Student: What are the starting sequences, and how does the binder sit?

Target, a Streptomycetaceae protein containing a TipAS antibiotic-recognition domain: MKFWGSKKKLPTPTEDAAVAARLVEGWFRSMDPSAAADLTRRWEQSGRLDPDEARRFAAWHRERVRLYMLNATTSDGPSTQRGSPEDFERFRTEALSVAEDLGALGRWLKAEGYE

Starting nanobody: QVQLQESGGGLVQPGGSLRLSCAASGDFRLLEKVGWYRQSPGKQRELVATISLDGSTNHVYSVKGRFTISRENAKNAWYLQMNSLKPEDTGVYYCHARDFKARESWGQGTQVTVSS

Modelled complex:
């Protein structure tokens, strides 16, 4: 039987919002607690960032994806250190999942009017 | 899932040294930032030090110059060298990791006691 799609169904807006919330809260935890206090309070009350905060968050997340891809593919990275086909497939799957987070975040930013 | 296990805690006299180790096992993931937290009796868990995948470190002021975090990415392990230990360093030390999907993992903790 031929499988018509290995391509995934596009996530719903609710699924994108869940991904975005996890990542935004991760960004807050990457800051000094005093610097994050106003952001955390506003986020908990409204689920929103101001436009400047949203730009900083998006830049932060893009840099993290760049660092992931760089380190996953270097000669000293996990994809080369393990060497087995199962290890390569595991890292390839994780890399796709990290890229899907970037996609989910982009859709969420547009839906919320930040972009 | 990533599981974390601490080792290297113990009892030491003031001015002494300990080296804590954390080993990550389970699913292999790139860990964006790893670190150590501690919890003293009657206090909340506090950050001690972090090290990012690119080697950038951060230490809280009270341990700066005395504690050094390091990381072996190939072994999925990181370490806290603790020198010039003081009684106020007493507490349970937890290793901590965060991956690139913002998922966090904690160790179960190792006791450090600095006492005469």
């Amino acid at each position: 039987m031929k499988f018509w799609g290995s391509k995934k169904k596009l996530p719903t807006p609710t699924e994108d919002a869940a991904v975005a919330a996890r990542l935004v809260e991760g960004w807050f935890r990457s800051m000094d607690p005093s610097a994050a206090a106003d952001l955390t309070r506003r986020w908990e009350q409204s689920g929103r960032l101001d436009p400047d905060e949203a730009r900083r968050f998006a830049a932060w997340h893009r840099e993290r994806v760049r660092l992931y891809m760089l380190n996953a593919t270097t000669s000293d990275g996990p994809s080369t250190q393990r060497g087995s086909p199962e290890d390569f497939e595991r890292f390839r799957t994780e890399a796709l999942s990290v890229a899907e987070d970037l996609g989910a975040l982009g859709r969420w930013l547009k839906a919320e009017g930040y972009e | 899932q990533v599981q974390l296990q601490e080792s290297g805690g113990g009892l030491v006299q003031p001015g002494g040294s300990l080296r804590l180790s954390c080993a990550a096992s389970g699913d292999f993931r790139l860990l964006e930032k790893v670190g150590w937290y501690r919890q003293s009796p009657g206090k909340q868990r506090e950050l001690v030090a972090t090290i990012s995948l690119d080697g950038s470190t951060n230490h809280v002021y009270s341990v700066k110059g005395r504690f050094t975090i390091s990381r072996e990415n190939a072994k999925n392990a990181w370490y806290l060298q603790m020198n010039s230990l003081k009684p106020e360093d007493t507490g349970v030390y937890y290793c901590h990791a965060r991956d690139f999907k913002a998922r966090e993992s904690w160790g179960q903790g190792t006791q450090v006691t600095v006492s005469s």

Tutor: Binding outcomes and structures here are all computed, not measured. Numbering is sequential along each chain, with no antibody scheme. The nanobody rests on a mostly helical surface. In CDR3, F100 nestles among the target's R64, L67, Y68 and V98, and K101 pairs with target D101. CDR1's D27 and E32 form salt bridges with target R90 and R64.

Student: What does the swap R103K in CDR3 do?

Tutor: Computed binding goes down. The arginine only grazes target E94, yet the lysine mutant cannot be placed reliably. So light a contact hardly explains the result.

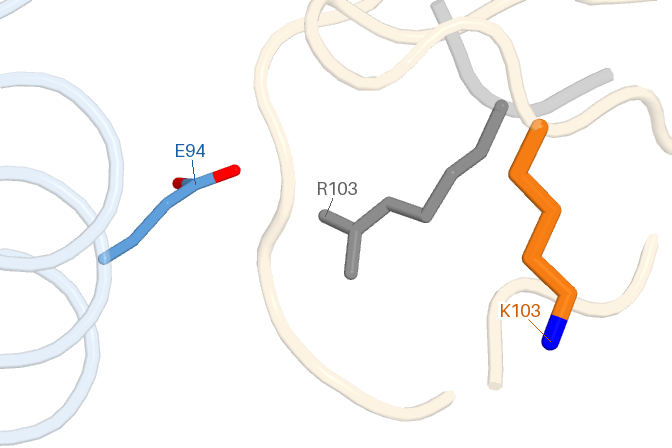
R103K near target E94, with the old side chain gray, the new one orange and the target blue. Throughout, dashed lines are the polar contacts of just the one model drawn; the text counts only contacts that most of the models share.

Student: What about R29V in CDR1 with S56K in CDR2?

Tutor: This mutant ranks higher and becomes the best design so far. The binder shifts, trading its arginine's contact with target E94 for a valine brushing target N71, and its L53 reaches target L67. Neither residue at binder position 56 holds a lasting contact. I can't credit either swap alone.

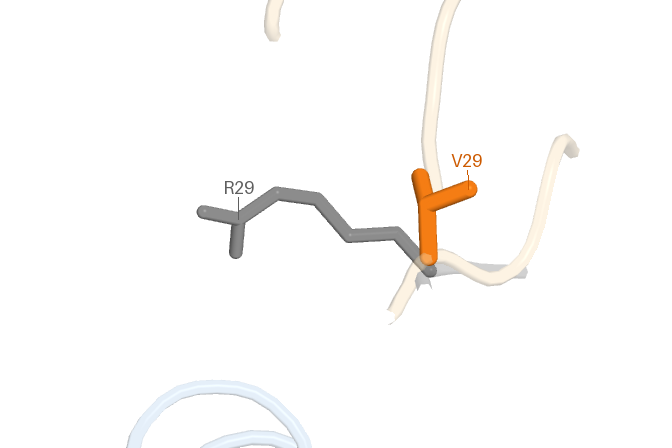
R29V, with the old binder overlaid on the new pose and no target residue near enough to draw.

Student: And adding R98L and E104D in CDR3?

Tutor: The pair is expected to enhance affinity, so both are kept. Target R29, which the old arginine scarcely reached, now lies against the leucine and forms a salt bridge with the aspartate. Removing a positive charge beside it may help. The binder also moves, settling its V29 against target A95 and V98.

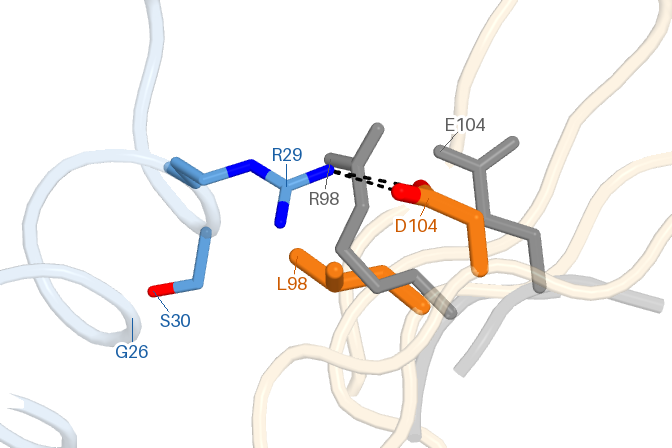
R98L and E104D with target G26, R29 and S30.

Student: How do D27K and E32W in CDR1 fare?

Tutor: They come out behind in the prediction. The salt bridges to target R90 and R64 both disappear. The lysine finds no stable partner, while the tryptophan lies against target W60, R64 and L67 in a shifted pose. That extra surface apparently cannot replace the charge pairs.

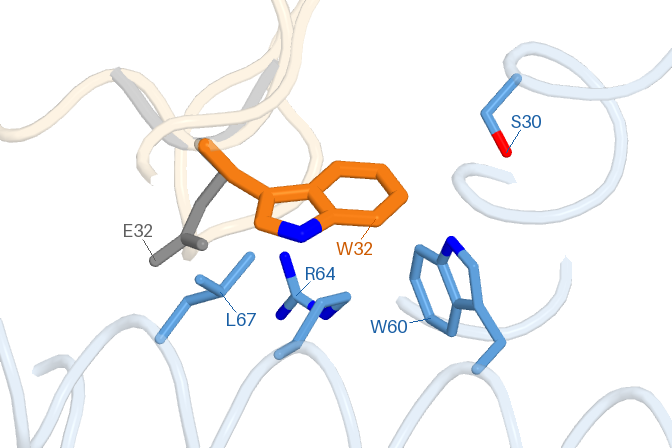
E32W by target S30, W60, R64 and L67, with the old binder overlaid on the new pose.

Student: What happens with R103T?

Tutor: It is far less likely to bind, by the model. In the best design so far, R103 forms a salt bridge with target E94. Threonine, short and neutral, loses it, and the binder's V29 leaves target A95 and V98. Since lysine also fell behind, arginine's reach and shape may matter as well as its charge.

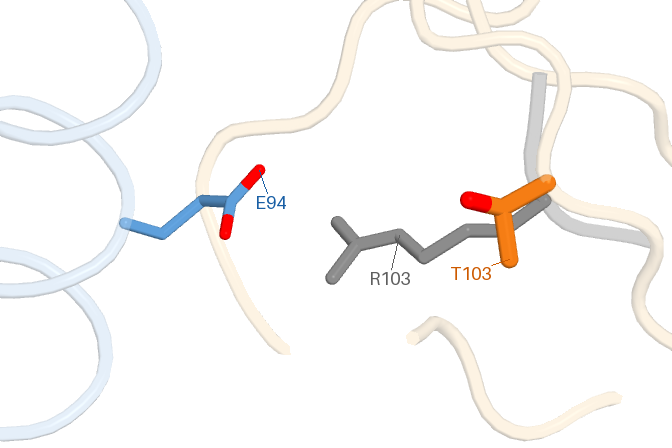
R103T and target E94.

Student: And N58K in CDR2?

Tutor: It ranks lower. Asparagine skims target D32, but lysine makes no persistent contact despite the opposite charge. Elsewhere, the binder's L98 loses target R29, and its G26 loses a backbone hydrogen bond to target R82.

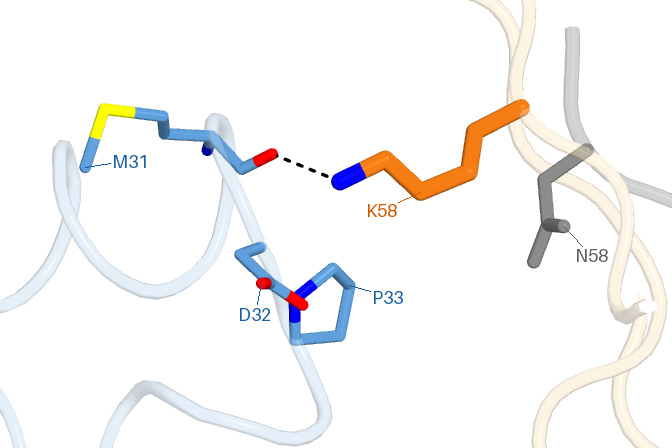
N58K near target M31, D32 and P33.

Student: What of L53D in CDR2 with K101F in CDR3?

Tutor: Computed binding drops sharply, and no reliable pose emerges. The leucine lay against target L67, a poor neighbor for a charge. The lysine had a hydrogen bond to target S97 and a salt bridge to target D101, which a phenyl ring cannot supply. Either swap could be responsible.

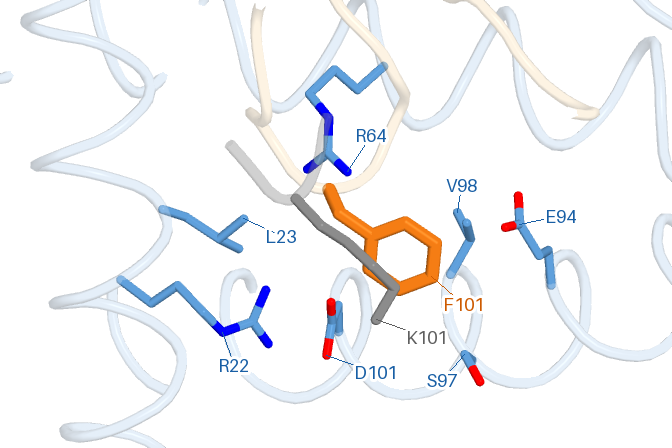
K101F among target R22, S97, V98 and D101.

Student: How does L98F do?

Tutor: It is expected to reduce affinity. Phenylalanine keeps leucine's contact with target R29 and adds target G26, so the contacts don't explain the decline.

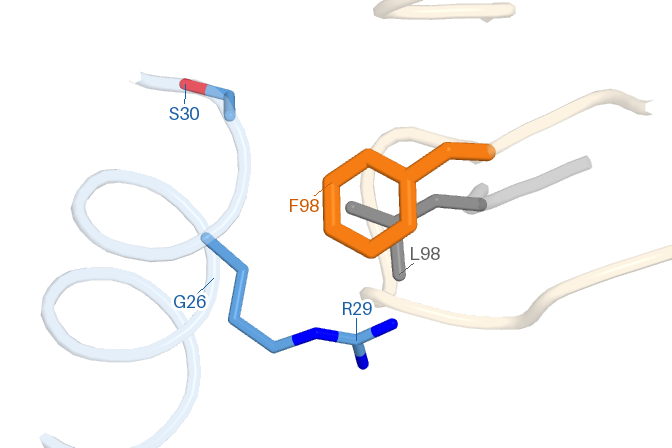
L98F beside target G26, R29 and S30.

Student: And L30W in CDR1?

Tutor: That mutant comes out far behind in the prediction. Leucine rests against target R64 and L67, whereas tryptophan sits by target Y68, N71, P78 and F91. The binder shifts and its V29 loses target A95 and V98, suggesting that the ring fits only at its neighbor's expense.

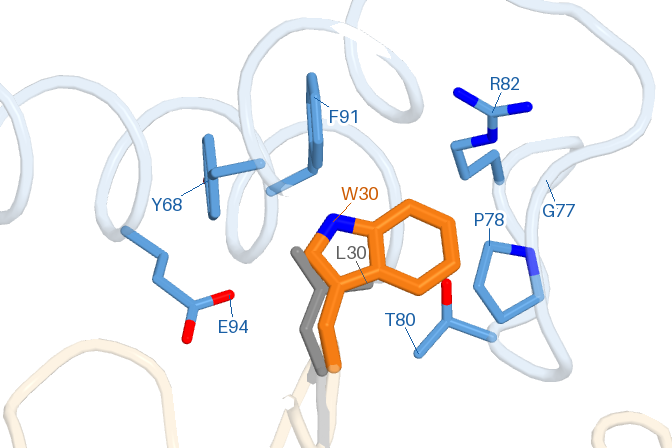
L30W near target Y68, P78 and F91, with the old binder overlaid on the new pose.

Student: What about K101W together with R103Y?

Tutor: It ranks much lower, and the model cannot settle on a placement. Aromatic rings replace the charges that paired with target D101 and E94. Losing both salt bridges is a plausible cause, though their shares can't be separated.

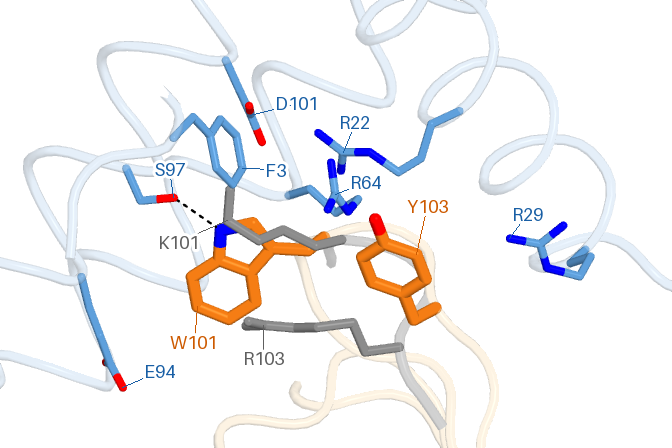
K101W and R103Y with target R22, E94, S97 and D101.

Student: And G26E in CDR1 combined with L98F?

Tutor: Computed binding is about level, so neither is kept. The glycine's backbone bond to target R82 gives way to glutamate hydrogen bonds with the target's loop at S79 and T80. Phenylalanine again touches target G26 and R29. Because L98F alone fell behind, G26E seems to compensate here.

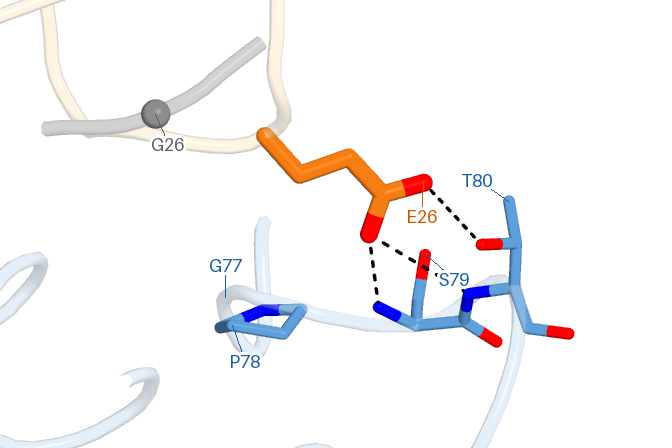
G26E by target P78, S79 and T80, with the old binder overlaid on the new pose.

Student: What does F100W in CDR3 do?

Tutor: It is expected to reduce affinity greatly. Phenylalanine sits among target L23, W60, R64, V98 and L102. Tryptophan keeps R64 and V98 but trades the rest for target H61 and V65, and the binder's D27 loses its salt bridge to target R90. The larger ring may not fit this pocket.

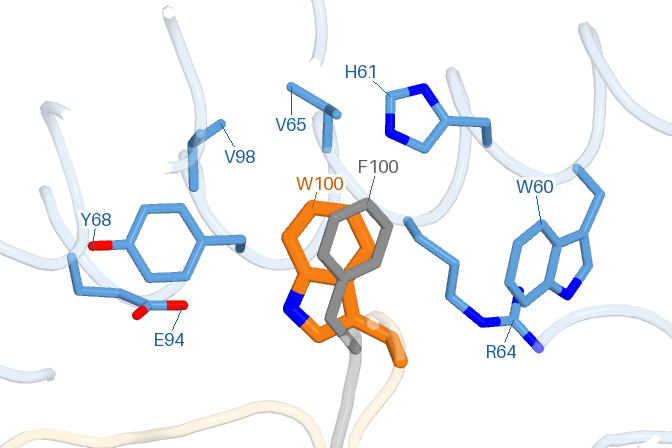
F100W among target W60, H61, R64, V65 and V98.

Student: How about K33S in CDR1?

Tutor: It is more likely to bind, by the model, and is carried forward. Serine gives up lysine's hydrogen bond to the backbone of target R29 but still touches target S30. The binder's E32 gains a hydrogen bond to target W60, and framework L47 meets target P33. Perhaps the smaller side chain lets its neighbors approach.

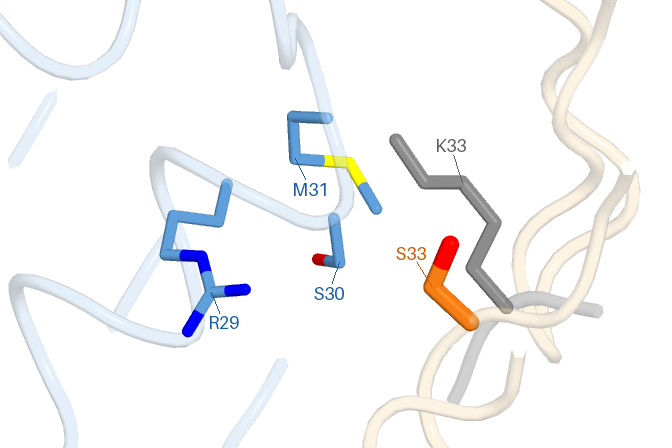
K33S beside target R29, S30 and M31.

Student: And L30V?

Tutor: Computed binding goes down. Valine abandons leucine's contact with target L67 for target Y68, adding a backbone hydrogen bond there, while the binder's V29 loses target A95. With tryptophan also behind, leucine's shape seems best suited.

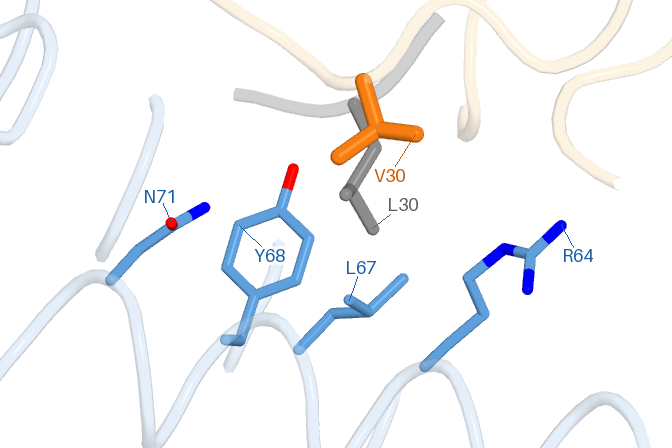
L30V with target R64, L67, Y68 and N71.

Student: What happens with L53W?

Tutor: It ranks far lower. Leucine touches target R64 and L67, but tryptophan retains only L67. The pose changes and the binder's D54 loses a salt bridge to target R64, so the bulk probably unseats CDR2.

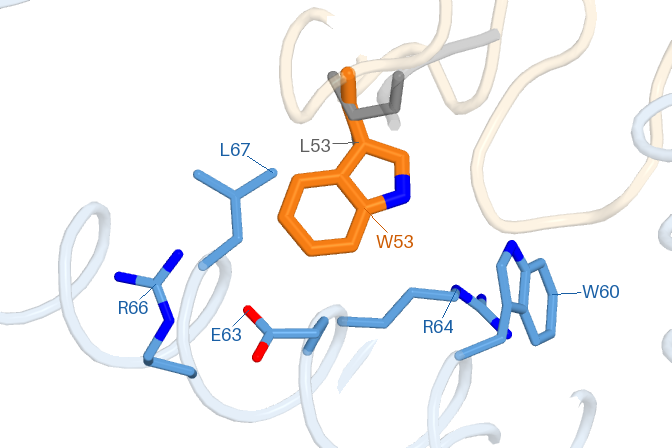
L53W near target W60, R64 and L67.

Student: And F100L?

Tutor: It comes out ahead in the prediction and is kept. Leucine holds target R64 and V98 while giving up L23, W60 and L102. Next door, the binder's K101 gains a hydrogen bond to the backbone of target S97, and its L30 reaches target N71. Given the tryptophan result, less bulk may let the loop seat better.

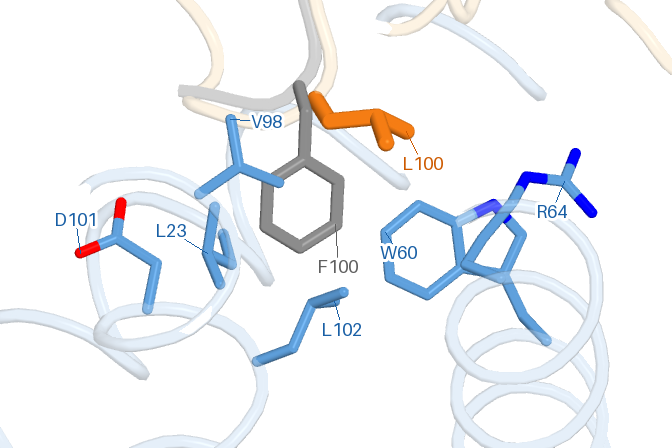
F100L among target L23, W60, R64, V98 and L102.

Student: Which design is best overall?

Tutor: That one, carrying R29V, K33S, S56K, R98L, F100L and E104D. Its predicted binding is far better than the start's, and its interface is modelled with confidence.

Final nanobody: QVQLQESGGGLVQPGGSLRLSCAASGDFVLLESVGWYRQSPGKQRELVATISLDGKTNHVYSVKGRFTISRENAKNAWYLQMNSLKPEDTGVYYCHALDLKARDSWGQGTQVTVSS

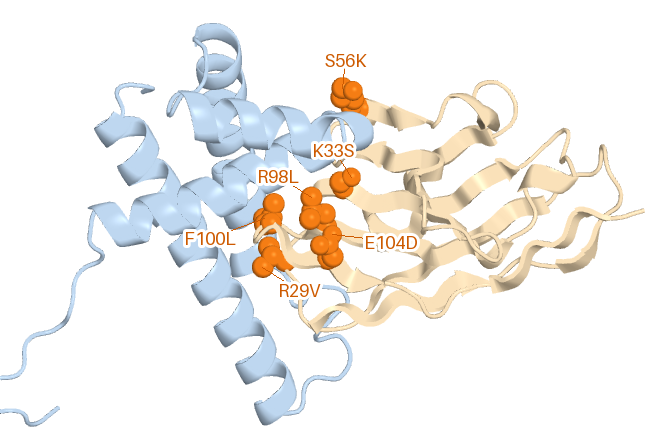
The final complex, with the target pale blue, the binder pale orange and side chains that differ from the start as orange spheres.

Student: So what does this target want from a binder?

Tutor: The predictions favor modest nonpolar side chains surrounded by matched charges. The binder's V29 sits among target Y68, F91, A95 and V98. Its leucines at 30 and 53 cover target L67, L98 meets target R29, and L100 lies against target R64 and V98. A small serine suits binder position 33.

For charges, they favor binder R103 opposite target E94, K101 opposite target D101, and the acids D27, E32, D54 and D104 facing the target's R90, R64 and R29. Of these, only R103 is tested by single swaps.

They argue against removing those salt bridges, and against tryptophan at binder positions 30, 53 and 100, valine at 30, lysine at 58 and phenylalanine alone at 98. Touching more of this target does not by itself improve predicted binding.